# Designing a minibinder against a DUF123 domain-containing protein

Target, a DUF123 domain-containing protein from a Deltaproteobacteria bacterium: MVNHRSISSDNLSRSKGQNKSTHKSPIVVDNKPGKNCFPGFLPVISYQLIIKLSQESMIKVGRLGEFHFPAGWYIYTGSARRNVSARIKRHSSKVKKLGWHIDYLLASPYSEIVEIKKSLIPECELNQGTPGIVIIKGFGASDCKNKCKSHLKYLGTSWR

Starting binder, 81 residues: MESLEEIFKESAYDWMRVFAAQFKRNKKRAKKLAKYMLRLAKKFGLLKEAKRDFNKKYKKKKGGKKLIKKFNKIVEEVKKE

The two are predicted to dock like this:
């Protein structure tokens, strides 16, 4: 496995340049359409969690409801604007307040993050290019404007 | 700590695969992705490498000639920006 585990960042609101660590173009204003609205040199970092669930489980996922999770392999696609390392470290912890849909799966004692991959591919594009079966519609997709059915996909009992 | 350039290099085959797969479903969206990723490649000084790698990867694939032609056209568009 590629060894690039990192700490993820939170889904914090974008600061208007009062927070350090990022630069934004002062010429391009959000309310003006531009042919190239890409902020300077600060892309959002996407990531994928490869998760093994060693035992089938019934898991309540926040307000989505309770679902049967077959044993096997899952891939979750997320992204962070800042501090992706802290975000990923949070995902790896079993001691945390449950907020995101992914938190409920990862809270299971039968779940284990086996691999973490980072990417500069935008989250929705990365997710749409990721194989697997959707078993929980709406999972992790609240911010997706590109009609993803789920950002969690079941890969079956073997992973490639 | 990984730099953005390191992340880009480590995921190079992933975005090329995503582009190729999406090209069959939605050419406009595939082009948007390719431009985004190739602009990053240009900022990192890796535009020539990205073109070479994509061409090599798809040279012998079914439908690869058409895919490479479209990809290379997008490379030229980004190069001229």
């Amino acid at each position: 496995m590629v060894n690039h585990r990192s700490i993820s960042s939170d889904n914090l609101s974008r600061s208007k340049g009062q927070n350090k660590s990022t630069h934004k173009s002062p010429i391009v204003v959000d309310n003006k359409p531009g042919k190239n609205c890409f902020p300077g040199f600060l892309p959002v970092i996407s990531y994928q969690l490869i998760i093994k669930l060693s035992q089938e489980s019934m898991i309540k996922v926040g307000r989505l409801g309770e679902f049967h999770f077959p044993a096997g392999w899952y891939i979750y696609t997320g992204s962070a604007r800042r501090n992706v390392s802290a975000r990923i470290k949070r995902h790896s912890s079993k001691v945390k307040k449950l907020g995101w849909h992914i938190d409920y799966l990862l809270a299971s004692p039968y779940s284990e993050i086996v691999e973490i991959k980072k990417s500069l591919i935008p989250e929705c594009e990365l997710n749409q290019g990721t194989p697997g079966i959707v078993i929980i519609k709406g999972f992790g997709a609240s911010d997706c404007k590109n009609k993803c059915k789920s950002h969690l996909k079941y890969l079956g009992t073997s992973w490639r | 700590m990984e730099s953005l350039e390191e992340i880009f290099k480590e995921s190079a085959y992933d975005w090329m695969r995503v582009f190729a797969a999406q090209f069959k479903r939605n050419k406009k969206r595939a082009k948007k992705l390719a431009k985004y990723m190739l602009r990053l490649a240009k900022k990192f000084g890796l535009l020539k490498e990205a073109k070479r790698d994509f061409n090599k990867k798809y040279k012998k694939k079914k439908g690869g000639k058409k895919l490479i032609k479209k990809f290379n056209k997008i490379v030229e568009e980004v190069k001229k920006e």

The site runs from the target's strand residues K118 and S119, through a nonpolar loop of L120, I121 and P122, to a helix bearing E125, Q128 and G129. Target F38, P43 and I45 add further hydrophobic surface. The starting binder covers this site with its first two helices.

All structures here are models, and every binding outcome is a prediction drawn from them rather than a measurement.

## The patch around target L120

Step 1 is F44->K, in binder helix 2. This variant is predicted to bind far less strongly. F44 rests on target L120, and with lysine in its place the model finds no reliable binding arrangement. A charged, flexible side chain is likely a poor substitute for a ring covering a leucine.

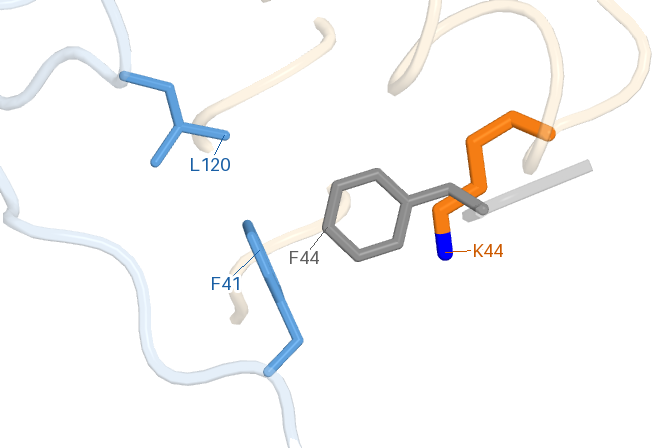
F44->K near target F41 and L120, with the old side chain in gray, the new one in orange and target residues in blue. Only one of the repeated predictions is pictured each time, with dashes for its possible hydrogen bonds; the discussion ignores those that don't recur across predictions.

Step 2 combines F8->M, L33->F, Y36->F and F44->Y. With these installed, the binder is predicted to be much inferior. The pose shifts. Binder M8 and F36 keep the old contacts with target L120 and P122, respectively, and F33 adds I121 to its contact with E125. Binder Y44, however, leaves L120 and only grazes P43. Given step 1, added polarity at position 44 is a reasonable suspect, but the four mutations are not separated.

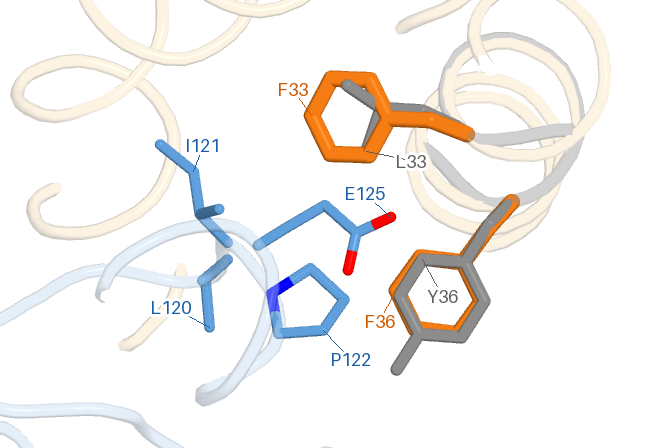
Y36->F and L33->F near target L120, I121, P122 and E125, with the old binder laid onto the new pose.

## Helix 1 along target S119 to G129

Step 3 is Y13->P, in helix 1. The computed result is tighter binding. Neither residue makes a lasting contact with the target, but the pose shifts and binder S11 gains hydrogen bonds to target S119 and the backbone of L120. Proline restricts the backbone and usually disturbs a helix, so it may help indirectly by changing how this one sits. P13 enters the running best.

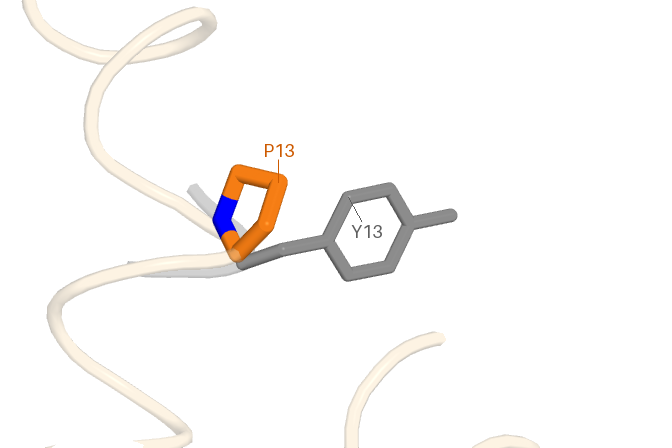
Y13->P, with the old binder laid onto the new pose and no target residue near enough to draw.

Step 4 gives the binder V18->I, and it is predicted to bind better. V18 only brushes target E125 and G129, whereas I18 settles against G129. Glycine has no side chain, so isoleucine's extra carbon plausibly helps reach the exposed helix surface. The pose also shifts, bringing binder F44 against target F38. I18 is carried forward.

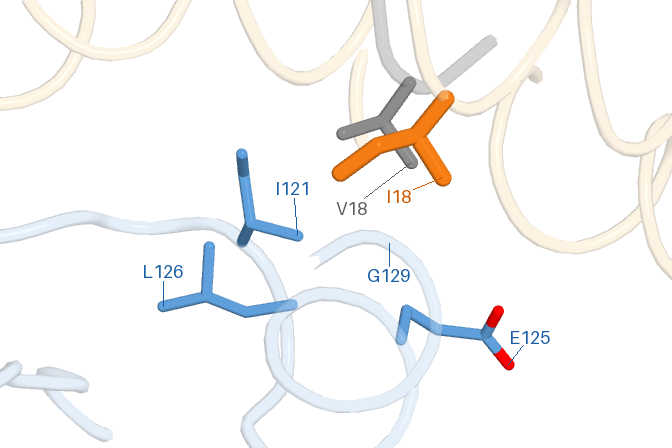
V18->I near target I121, E125, L126 and G129.

Step 5 is S11->D, and the predicted change in binding is a large decrease. Binder S11 hydrogen-bonds to target S119 and the L120 backbone and lies against I121. The aspartate variant has no dependable pose. In these surroundings, the cost of partly burying a charge may go uncompensated. The running best keeps serine.

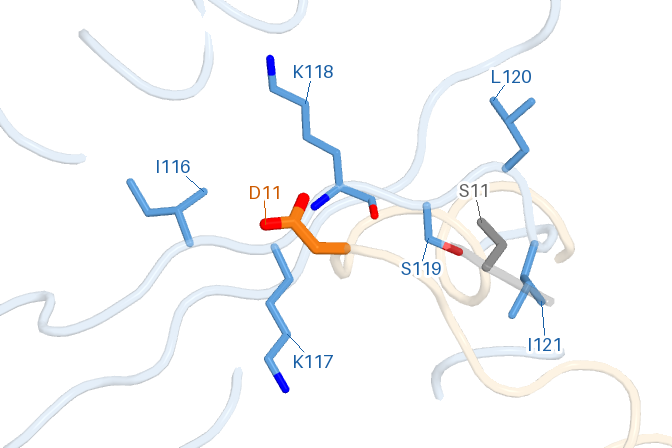
S11->D near target K118, S119, L120 and I121, with the variant laid onto the earlier pose.

Step 6 combines S11->D, D14->T, L33->F and K35->L. We'd expect this variant to bind more strongly than the running best. Binder D11 makes hydrogen bonds to the same partners as serine and presses against S119 and I121. T14 sits on target I121, which D14 hardly reached. F33 spans I121, P122 and E125, where leucine met only E125. Position 35 stays clear of the target.

The pose shifts too. Binder L4 gains target V29 and C37, and binder I7 gains V29. Binder I7 and M37 lose L120, and R29 loses its salt bridge to E125.

Aspartate at 11 is therefore unfavorable alone but acceptable in this company. Removing the charge at 14, about one helical turn away, may make room for a charge at 11, while better coverage of I121 may also contribute. No single mutation can take the credit, and all four join the running best.

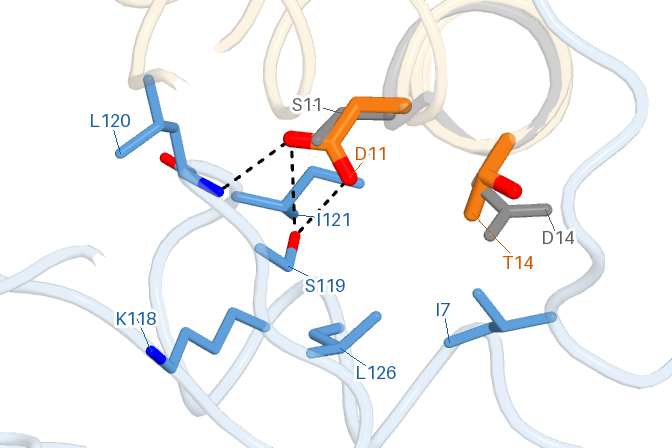
S11->D and D14->T near target K118, S119, L120 and I121, with the old binder laid onto the new pose.

## Binder aromatics over target L120, I121 and P122

Step 7 is Y36->F, and this variant is predicted to bind about as strongly as the running best. Either ring lies on target P122, which suggests that the hydroxyl adds little. In a shifted pose, binder R29 regains its salt bridge to E125, while binder L4 and I7 lose the contacts acquired in step 6. Y36 stays.

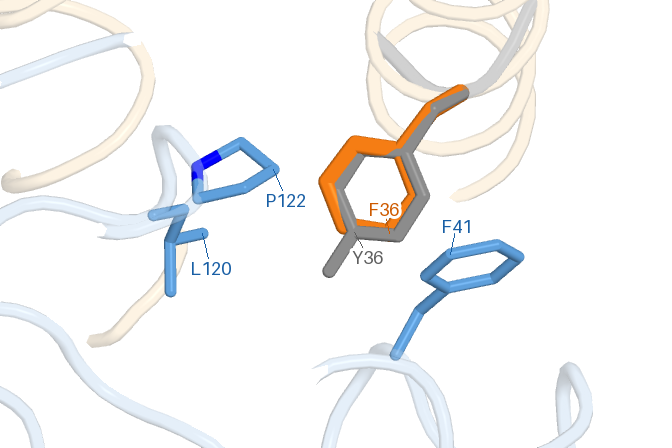
Y36->F near target F41, L120 and P122, with the old binder laid onto the new pose.

Step 8 installs E6->L, W15->V, F33->N and E49->M, for a binder predicted to be far inferior. No convincing complex emerges. Binder E6 and E49 have no stable target contacts to lose, but W15 and F33 both cover target I121, and F33 also covers P122 and E125. Replacing those rings with a small valine and a polar asparagine probably strips the loop of its cover, though neither change is tested alone.

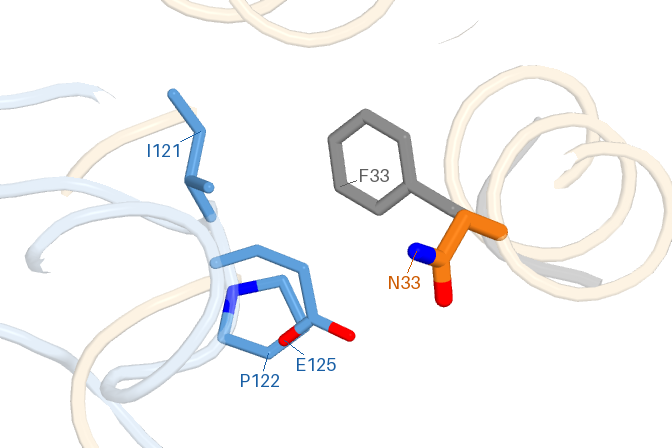
F33->N near target I121, P122 and E125, with the variant laid onto the earlier pose.

Step 9 is F8->M, and computed binding is essentially unaltered. Methionine meets target L120 as phenylalanine does, so a sizable nonpolar side chain seems sufficient here. Binder L4 loses target C37 and binder I7 loses V29, at no evident cost. F8 is retained. The tolerance of this mutation and Y36->F fits the suspicion of F44->Y in step 2, although the background now differs.

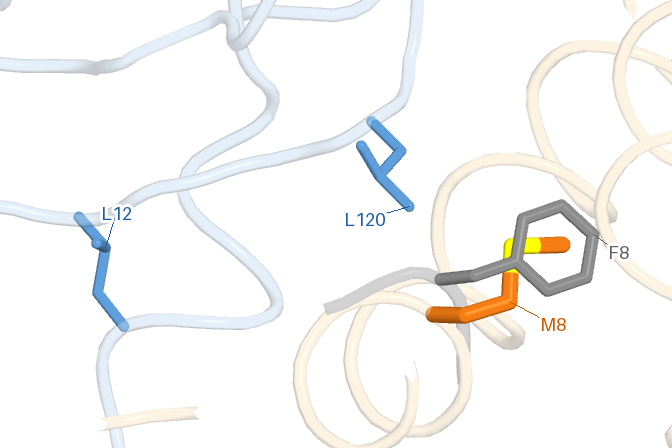
F8->M near target L12 and L120.

## The middle of helix 1 and positions off the interface

Step 10 gives the binder E10->Y, D11->Y, T14->L and I18->N, and it is expected to bind much worse. The model cannot place it with confidence. Binder E10 has no regular partner, but D11 hydrogen-bonds to target S119 and the L120 backbone, T14 touches I121, and I18 now contacts I121, E125 and G129. Tyrosine and leucine may crowd positions 11 and 14, while asparagine removes nonpolar surface at 18. Their separate effects are unknown.

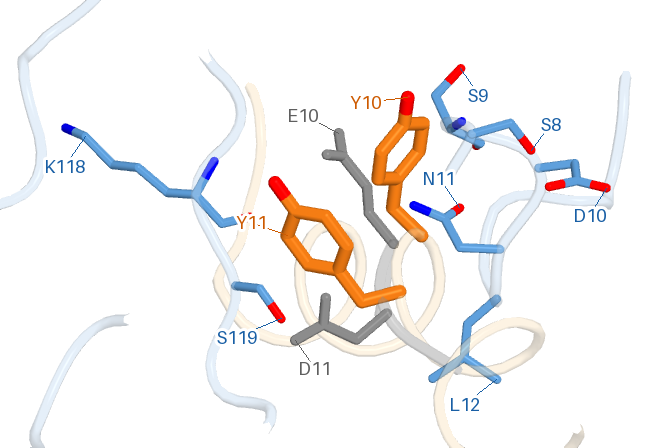
D11->Y and E10->Y near target S8 through L12, K118 and S119, with the variant laid onto the earlier pose.

Step 11 is K9->L, and predicted binding falls sharply. Neither side chain holds a contact with the target, yet the binder adopts a different pose. The contacts at position 9 do not explain the loss.

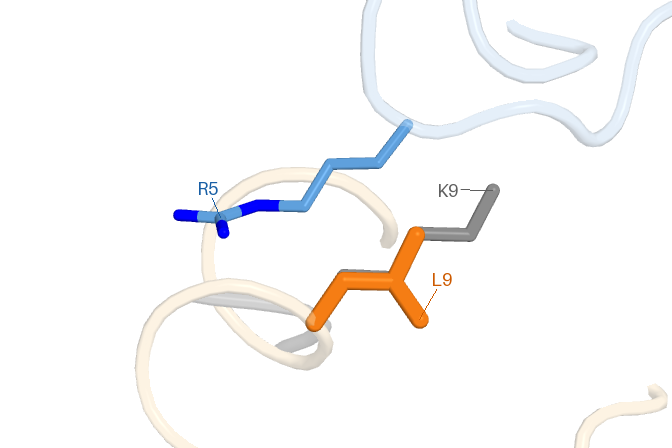
K9->L near target R5, with the old binder laid onto the new pose.

Step 12 is K9->Y, for which we'd expect binding far weaker than the running best's. Again the pose is different, and again position 9 has no persistent target contact. Both replacements remove a charge and add hydrophobic surface, which might favor another docking arrangement, but that is conjecture. K9 stays.

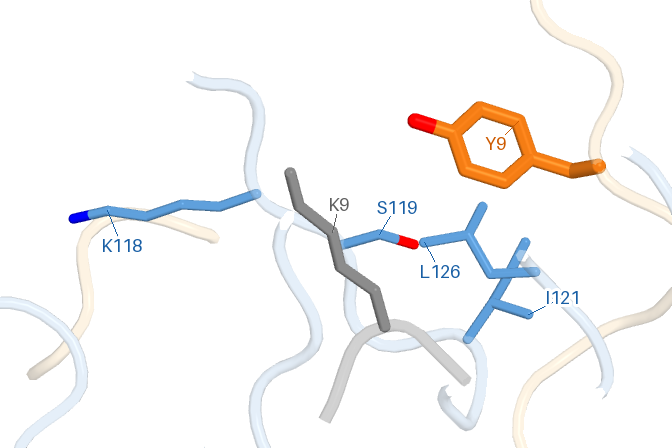
K9->Y near target K118, S119, I121 and L126, with the old binder laid onto the new pose.

Step 13 is E49->R, in helix 3, and the variant is computed to bind about as well as the running best. Neither residue engages the target consistently, and the only contact lost is between binder L4 and target V29. This position seems far enough from the interface to tolerate a charge reversal. The mutation is not kept.

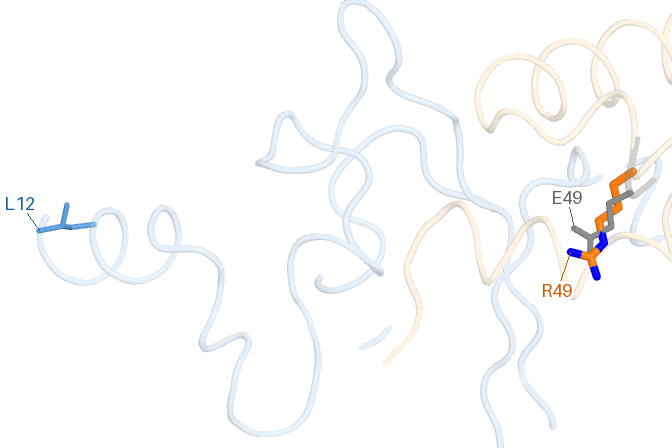
E49->R near target L12.

## The outer contacts of helix 1

Step 14 installs L4->F, F8->N, R17->N and L40->M, and the modelled binder proves much inferior. It has no well-defined pose. In the running best, binder L4 nestles against target V29, C37 and P43, F8 covers L120, R17 hydrogen-bonds to the G129 backbone, and L40 meets F41. Asparagine is probably too polar for position 8 and too short to replace arginine at 17, and a ring may crowd position 4. Any of the four mutations could contribute.

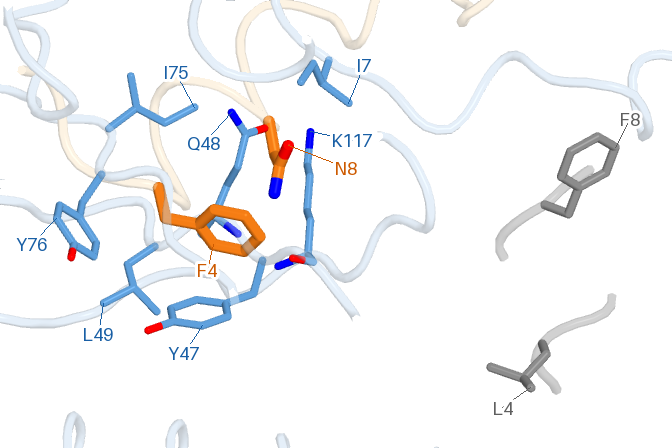
L4->F and F8->N near target Y47, Q48, L49 and K117, with the variant laid onto the earlier pose.

Step 15 is I18->K, and the computed outcome is far weaker binding. Binder I18 fits against target I121, E125 and G129, whereas the lysine variant yields no trustworthy pose. Although E125 might look like a salt-bridge partner, the position appears to need nonpolar packing. That reading also fits isoleucine's advantage over valine and the result with asparagine in step 10.

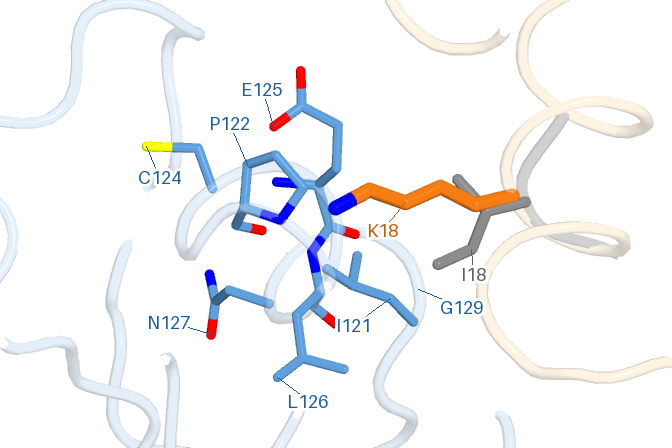
I18->K near target I121, E125, L126 and G129, with the variant laid onto the earlier pose.

## The whole interface

The best design overall comes from step 6 and carries S11->D, Y13->P, D14->T, V18->I, L33->F and K35->L. It is predicted to bind far better than the starting binder, with a confidently modelled interface.

Final binder: MESLEEIFKEDAPTWMRIFAAQFKRNKKRAKKFALYMLRLAKKFGLLKEAKRDFNKKYKKKKGGKKLIKKFNKIVEEVKKE

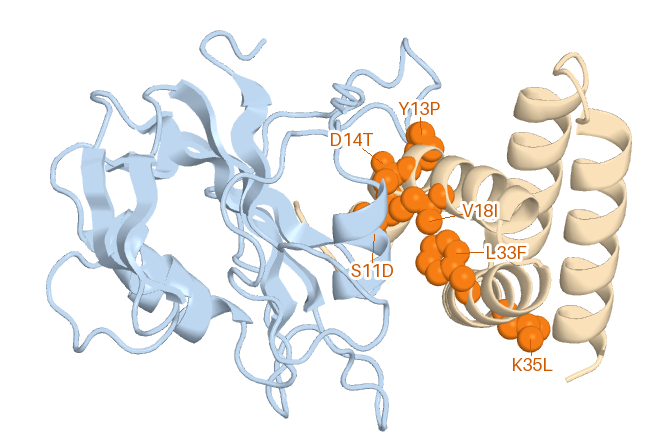
The final complex, with the target in pale blue, the binder in pale orange and side chains that differ from the start as orange spheres.

The predictions favor a binder that covers the target's L120, I121 and P122 loop with nonpolar surface. Binder F8 and F44 cover L120, while T14, W15, I18, F33 and M37 surround I121, and Y36 lies on P122. Position 8 accepts phenylalanine or methionine, and 36 accepts either tyrosine or phenylalanine. Position 44 does best with phenylalanine among the residues tried, and 18 with isoleucine. Binder L4, I7 and L40 extend the hydrophobic contact outward.

Polar contacts border this core. Position 11 suits a small hydrogen-bonding side chain facing target S119 and the L120 backbone, with aspartate favored only alongside T14, F33 and L35. Binder R17 and R29 reach the G129 backbone and Q128, respectively, though neither is tested alone.

The models argue against lysine at 18 or 44, and against combinations that trade the core's hydrophobic residues for small or polar ones. They also favor keeping P13 and K9, which appear to influence the pose without any steady contact with the target.